User: The site on Gp29 is a mostly helical surface where nonpolar and aromatic side chains lie among charged and polar ones. How can a nanobody cover the greasy parts without stranding polar groups away from water?

The target sequence is: MKTLKDLRNDYNLTQEELAKLFEVSSRTIQNMEKDSSNIKDSLLSKYIVAFNVKYDEIFLGNEYENNVFSDEKKQSIIESFKQLQKV

The starting nanobody is: QLQLVESGGGLVQAGGSMRLSCAASGFTINNSTGWHRQAPGKQRELVAKILNGFTLYDDSVKGRFTISRDNTKNTVYLQMNSLKVEDTAVYYCAATPSSRPGGSDYWGQGTQVTVSS

The predicted pose of the binder on its target:
């Protein structure tokens, strides 16, 4: 699963560039990357179409849930790397 | 080998029109492709970008420039109308391969656009 921030970064886009692409304010992008739990269907559909992803591939949550998800994802990657090095 | 080739640049009178092309070879461009420009002594700046049917334009070119993509030709275009002297720059296309989203962009060699008054 990927956060809205992850999707933007996969395409090397700034928040301002994505805001222009989606015809929303850059504040809207910033707020959604902090807290996506109440994202409108019209905006979510733009992420789905633009990044060629399915709804169930997108992590949606409040600021705390996004931070926890991102931290756990980073930690899982670090632990996987450490396991490879124990050989 | 992976390559982007720009074409269509040259000398044009102010108020004129020009169309740039960027053809990819060795890979299929993904949905995030764009044009940048660099004037002498200035930093490279984004001009236009296309993302899977969405477009953006720098405010200085909005209404005058149109980016488009032809997937059957693996090519991105920049139609430039109502050209101004300040549009004079080297224009570069940049694209990410479809197989590697999140990777580094490939850049073309650039094509010179010179707008004379």
């Amino acid at each position: 699963m990927k956060t809205l921030k992850d999707l933007r970064n996969d395409y090397n886009l700034t928040q301002e560039e994505l805001a222009k692409l989606f015809e929303v304010s850059s504040r809207t992008i910033q707020n959604m990357e902090k807290d996506s739990s109440n994202i409108k269907d019209s905006l979510l559909s733009k992420y789905i179409v633009a990044f060629n992803v399915k709804y169930d591939e997108i992590f949606l949550g409040n600021e705390y849930e996004n931070n926890v998800f991102s931290d756990e994802k980073k930690q899982s990657i670090i632990e996987s790397f450490k396991q490879l090095q124990k050989v | 080998q992976l390559q982007l080739v720009e074409s269509g640049g040259g000398l044009v009178q102010a108020g004129g029109s020009m169309r740039l092309s960027c053809a990819a070879s060795g890979f299929t461009i993904n949905n995030s492709t764009g044009w940048h420009r660099q004037a002498p002594g200035k930093q490279r700046e984004l001009v236009a970008k296309i993302l899977n049917g969405f477009t953006l334009y720098d405010d200085s070119v909005k209404g005058r420039f149109t980016i488009s993509r032809d997937n059957t030709k693996n090519t991105v275009y920049l139609q430039m109308n109502s050209l101004k002297v300040e549009d004079t720059a080297v224009y570069y296309c940049a694209a990410t391969p479809s197989s590697r989203p999140g990777g580094s962009d490939y850049w073309g060699q650039g094509t010179q656009v010179t707008v004379s008054s």

Advisor: That depends on the shape and chemistry of each side chain, which we can examine by comparing each mutant with the parent sequence, meaning the best design so far. All structures and binding outcomes here are computed predictions, with no experimental measurement behind them. Residues are numbered sequentially along each chain, not by an antibody scheme.

User: What does L56K do in the binder's CDR2?

Advisor: It is predicted to impair binding greatly. Leu56 lies against the target's Glu17, Lys20 and Leu21, whereas the lysine mutant has no reliable placement. Lysine could in principle pair with Glu17, but its charge may be unwelcome beside Lys20 and the nonpolar Leu21.

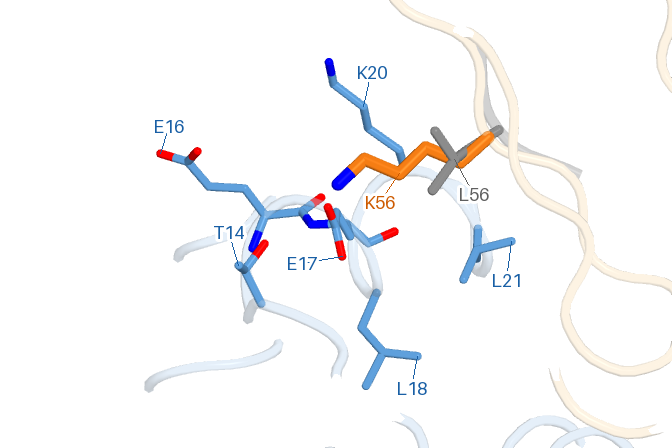
L56K is laid onto the parent's pose near target Glu17, Lys20 and Leu21, with the old side chain gray, the new one orange and target residues blue. The close-ups each come from a single predicted structure, whose polar contacts are dashed; the discussion ignores those that don't recur across predictions.

User: And histidine there, L56H?

Advisor: This mutant is a far poorer predicted binder, and its docking is uncertain. A flat, polar ring probably cannot reproduce leucine's fit against target Leu21 and the carbon stems of Glu17 and Lys20.

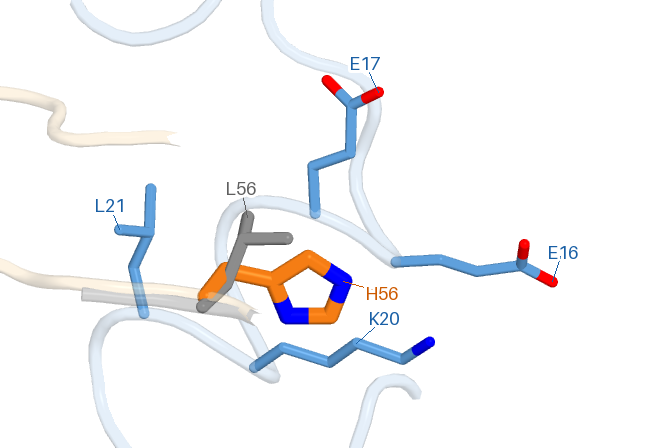
L56H is overlaid on the parent's pose beside target Glu17, Lys20 and Leu21.

User: What about F54Y, in the same loop?

Advisor: It is inferior by the score. Phe54 nestles among the target's Leu21, Phe22, Lys46, Val49 and Ala50, and with tyrosine no dependable pose emerges. The added hydroxyl may be costly to bury in such largely nonpolar surroundings.

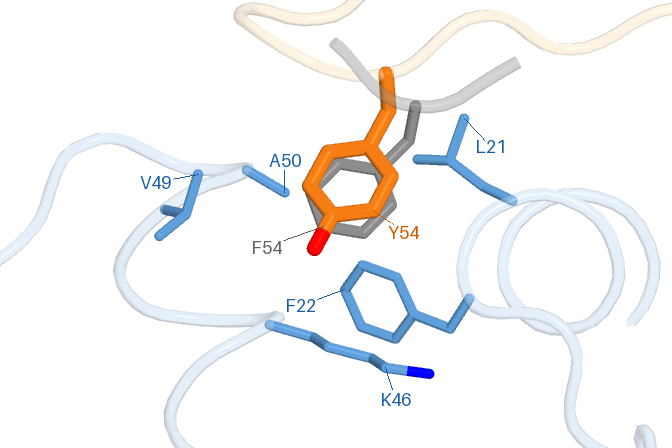
F54Y is shown with target Leu21, Phe22, Lys46, Val49 and Ala50.

User: How does G102R in CDR3 fare?

Advisor: Predicted binding is severely impaired. Gly102 makes a backbone-to-backbone hydrogen bond with target Asp10, while the arginine mutant cannot be placed with confidence. The loop may need glycine's flexibility or small size to approach so closely.

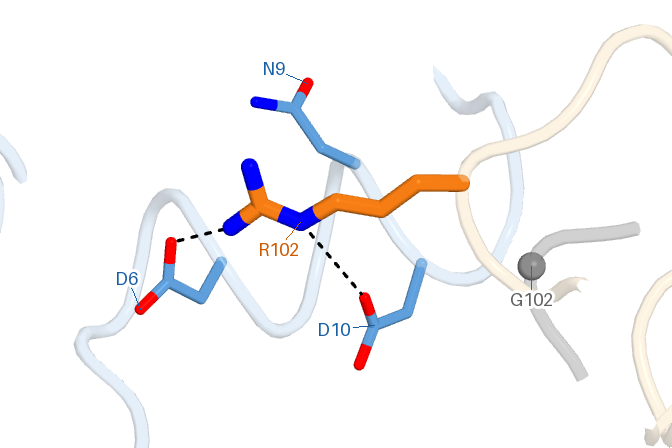
G102R appears with target Asp6, Asn9 and Asp10.

User: Back in CDR2, what happens with L56T?

Advisor: The mutant is far inferior by the score, with no settled binding geometry. Threonine is shorter and more polar than leucine, so it plausibly covers less of the target surface around Leu21.

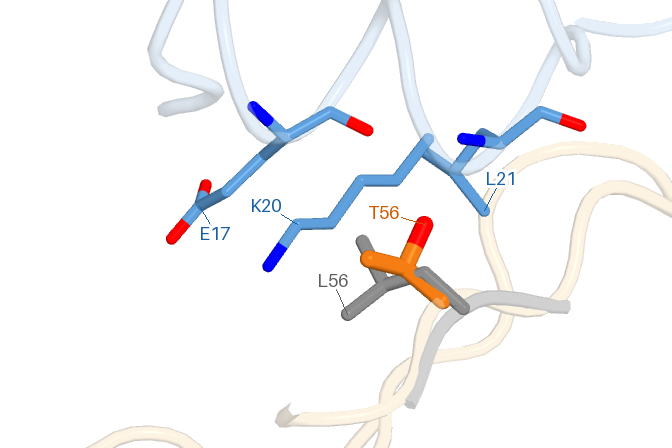
L56T is superimposed on the parent's pose by target Glu17, Lys20 and Leu21.

User: And P101L in CDR3?

Advisor: It makes a much poorer predicted binder. Pro101 only grazes target Asp10 and Tyr11, so its contacts do not explain why the mutant's pose becomes uncertain. Proline's rigid backbone may help shape the loop.

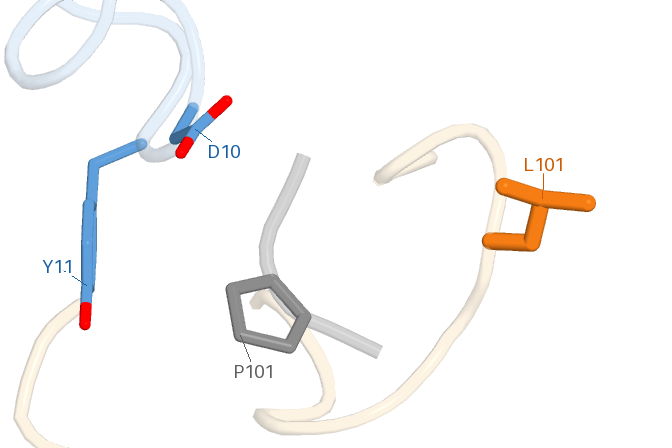
P101L is laid onto the parent's pose near target Asp10 and Tyr11.

User: What does S32L do in CDR1?

Advisor: It is predicted to improve binding greatly. Ser32 rests against target Tyr11, and leucine keeps that contact while also reaching Leu13. Elsewhere, binder Ser98 gains contact with Tyr11, while binder Lys49 and Leu51 lose their packing on target Leu13 and Leu21, respectively. The likely benefit is that a nonpolar side chain now spans neighboring hydrophobic residues. S32L joins the parent sequence.

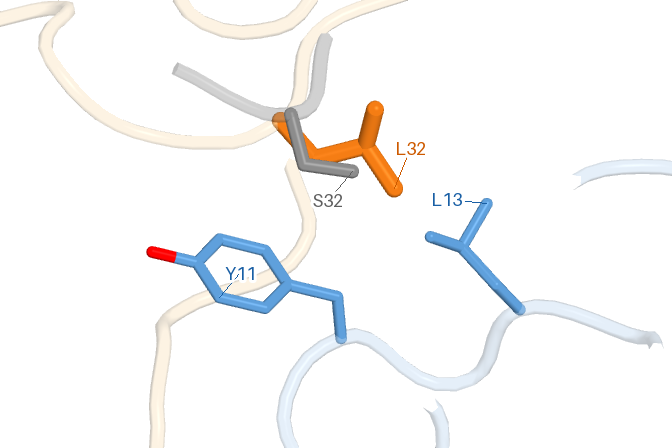
S32L is shown with target Tyr11 and Leu13.

User: On that parent, what about F54V in CDR2?

Advisor: This is a far poorer predicted binder, lacking a trustworthy pose. Valine is nonpolar but probably too short to fill the space that the phenyl ring occupies between target Leu21, Phe22 and Ala50.

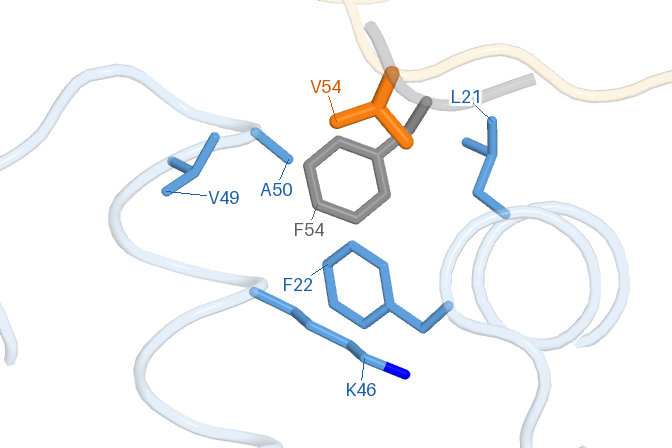
F54V appears among target Leu21, Phe22, Lys46, Val49 and Ala50.

User: How does L56I compare?

Advisor: By the score, it is far inferior. Isoleucine still meets target Lys20 and Leu21 but loses leucine's contact with Glu17. Because the two side chains are isomers, this suggests that shape matters here as well as hydrophobicity.

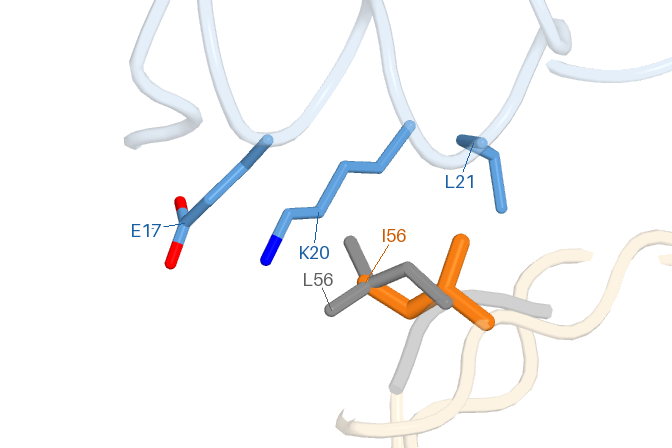
L56I is drawn beside target Glu17, Lys20 and Leu21.

User: What comes of L51Y, also in CDR2?

Advisor: The substitution is predicted to impair binding sharply. Leu51 fits against the target's Tyr11, Ala50 and Phe51, and the tyrosine mutant finds no convincing placement. Its longer, rigid side chain may crowd that cluster.

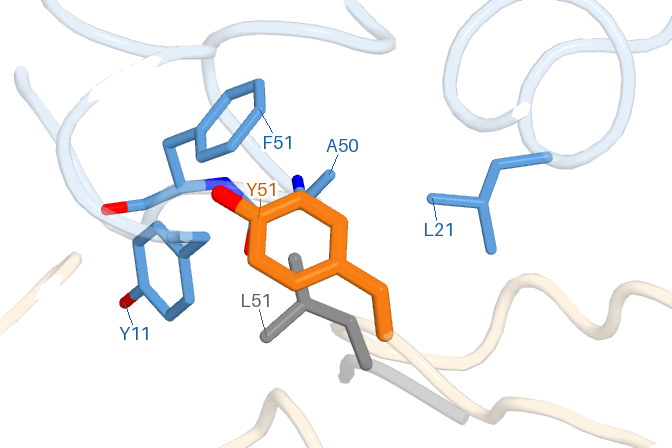
L51Y is overlaid on the parent's pose with target Tyr11, Leu21, Ala50 and Phe51.

User: And L56W?

Advisor: It is a poorer predicted binder. Of leucine's target partners, tryptophan keeps only Lys20, giving up Glu17 and Leu21. Binder Leu51 regains target Leu21, but binder Ser98 loses Tyr11. Extra bulk apparently cannot replace leucine's fit.

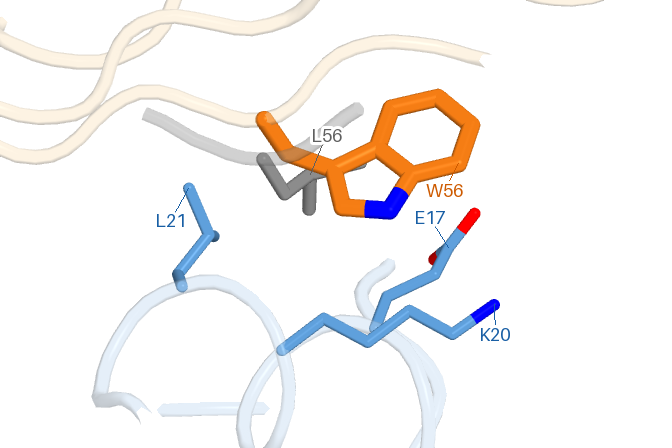
L56W is shown near target Glu17, Lys20 and Leu21.

User: What does K49F do in CDR2?

Advisor: The mutant is much inferior by the score. In the current parent, Lys49 forms a salt bridge with target Glu17, and with phenylalanine the complex is poorly defined. A neutral ring may leave that carboxylate without a partner.

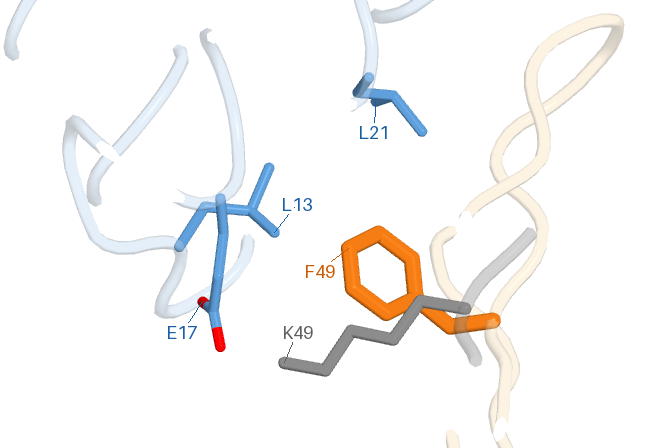
K49F appears with target Leu13, Glu17 and Leu21.

User: What about a smaller residue there, K49T?

Advisor: It too is predicted to impair binding greatly. Threonine loses the salt bridge and merely brushes target Leu21, and binder Leu56 also loses contact with Glu17. Both substitutions at this position point to a need for lysine's charge and reach.

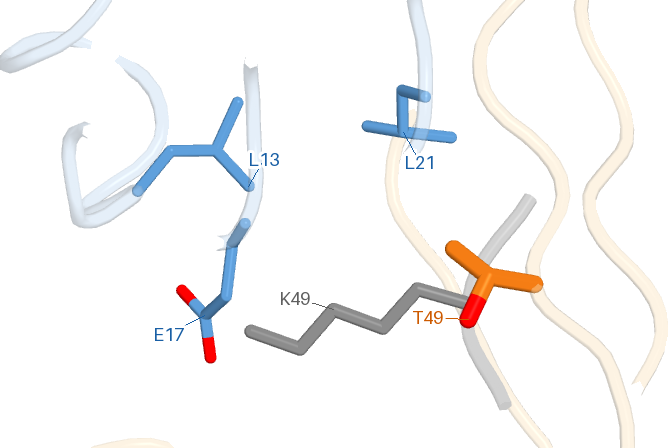
K49T is drawn with target Leu13, Glu17 and Leu21.

User: How does L32W in CDR1 turn out?

Advisor: It gives a far poorer predicted binder. Leucine's packing against target Tyr11 and Leu13 gives way to an uncertain pose. The space seems to suit something larger than serine but smaller than tryptophan.

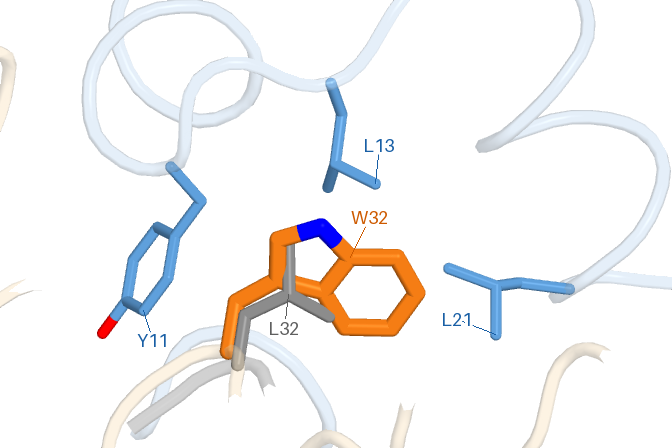
L32W is shown beside target Tyr11, Leu13 and Leu21.

User: And its neighbor, N31Y?

Advisor: This mutant is a better predicted binder. Asn31 has no consistent target contact, and tyrosine only skims target Tyr11. The ring may add a little cover at the edge of the interface, but so light a touch does not really explain the gain. The parent sequence now carries N31Y and S32L.

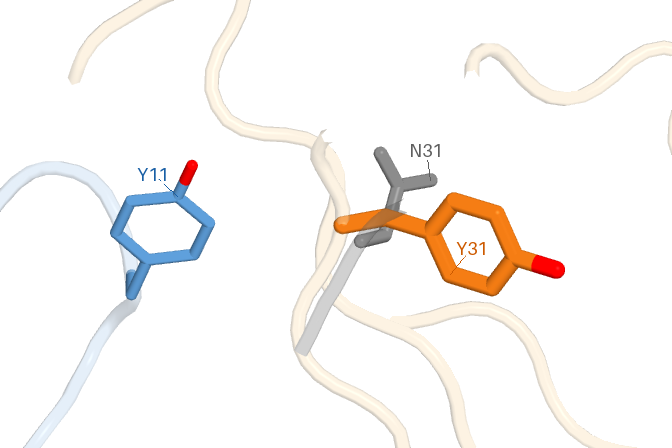
N31Y appears with target Tyr11.

User: What happens with T96F in CDR3?

Advisor: Predicted binding is strongly impaired. Thr96 sits against target Tyr11 and Asn12, whereas phenylalanine hardly meets Tyr11. Binder Tyr31 now packs against Tyr11, but the backbone of binder Gly103 loses its hydrogen bond to Asn12. The ring may be displacing CDR3.

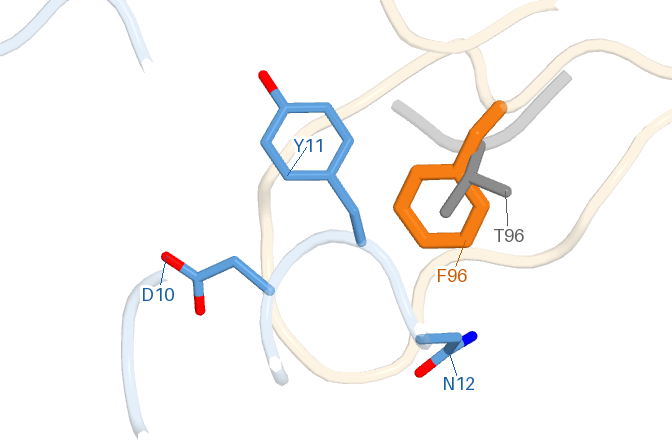
T96F is drawn near target Asp10, Tyr11 and Asn12.

User: And T96H?

Advisor: It is far inferior by the score. Histidine keeps contact with target Tyr11 and hydrogen-bonds to the backbone of Asp10, but loses Asn12. Binder Tyr31 gains packing on Tyr11 as binder Ser98 loses it. Both rings give up Asn12, suggesting that compact threonine fits in a way that a new hydrogen bond does not repay.

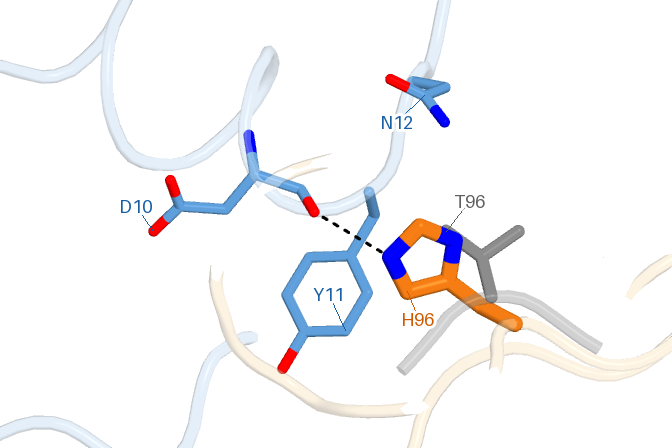
T96H is shown with target Asp10, Tyr11 and Asn12.

User: What does N52D do in the binder's CDR2?

Advisor: It is predicted to impair binding severely. Binder Asn52 lies against target Ala50 and hydrogen-bonds to its backbone, while the aspartate mutant has no reliable pose. Aspartate is similar in shape but charged, and it lacks the amide's hydrogen-bond donor, which would matter if the partner is a backbone carbonyl.

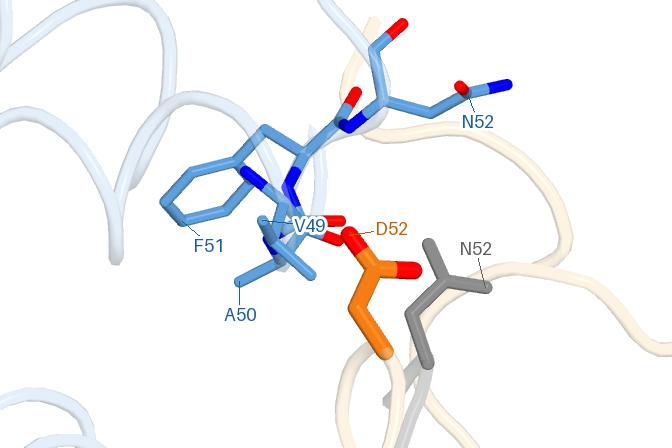
N52D is laid onto the parent's pose near the target's Val49, Ala50, Phe51 and Asn52.

User: Which design is best overall?

Advisor: The nanobody carrying N31Y and S32L is best. It is a far better predicted binder than the start, with a confidently modelled interface.

Its sequence is: QLQLVESGGGLVQAGGSMRLSCAASGFTINYLTGWHRQAPGKQRELVAKILNGFTLYDDSVKGRFTISRDNTKNTVYLQMNSLKVEDTAVYYCAATPSSRPGGSDYWGQGTQVTVSS

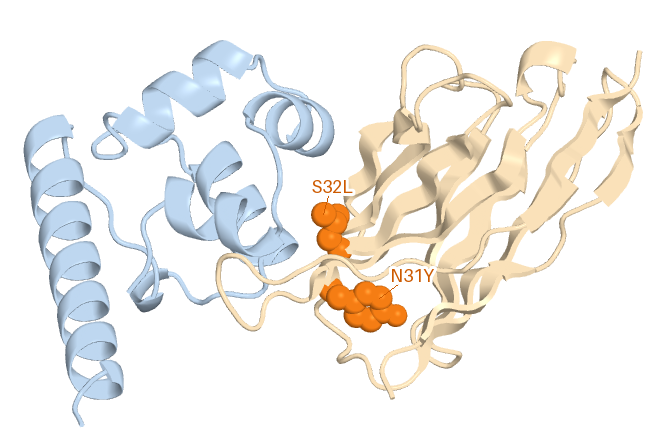
The whole final complex shows the target in pale blue and the binder in pale orange, with the N31Y and S32L side chains as orange spheres.

User: So what does this target want from a binder?

Advisor: The predictions favor closely fitted nonpolar side chains on the target's hydrophobic patch. Binder Leu32 covers target Tyr11 and Leu13, and binder Leu51 meets Tyr11, Ala50 and Phe51. The plain ring of binder Phe54 sits by Leu21, Phe22 and Val49, while binder Leu56 lies along Glu17, Lys20 and Leu21. Tyrosine is also favored at binder position 31, for less clear reasons.

Around that patch, the predictions favor matched polar partners: binder Lys49 for target Glu17, the neutral amide of binder Asn52 for the Ala50 backbone, and compact binder Thr96 against Tyr11 and Asn12. The modelled complex also has hydrogen bonds from binder Gly103 and Asp105 to target Asn12, and from binder Asn30 to target Asn52, though no mutant tests them.

In the binder, the predictions argue against oversized rings at positions 32, 51 and 96, a hydroxyl or a shorter side chain at 54, and departures from leucine's shape at 56. They also disfavor removing the positive charge at 49, adding a negative one at 52, and putting larger residues in place of Pro101 or Gly102.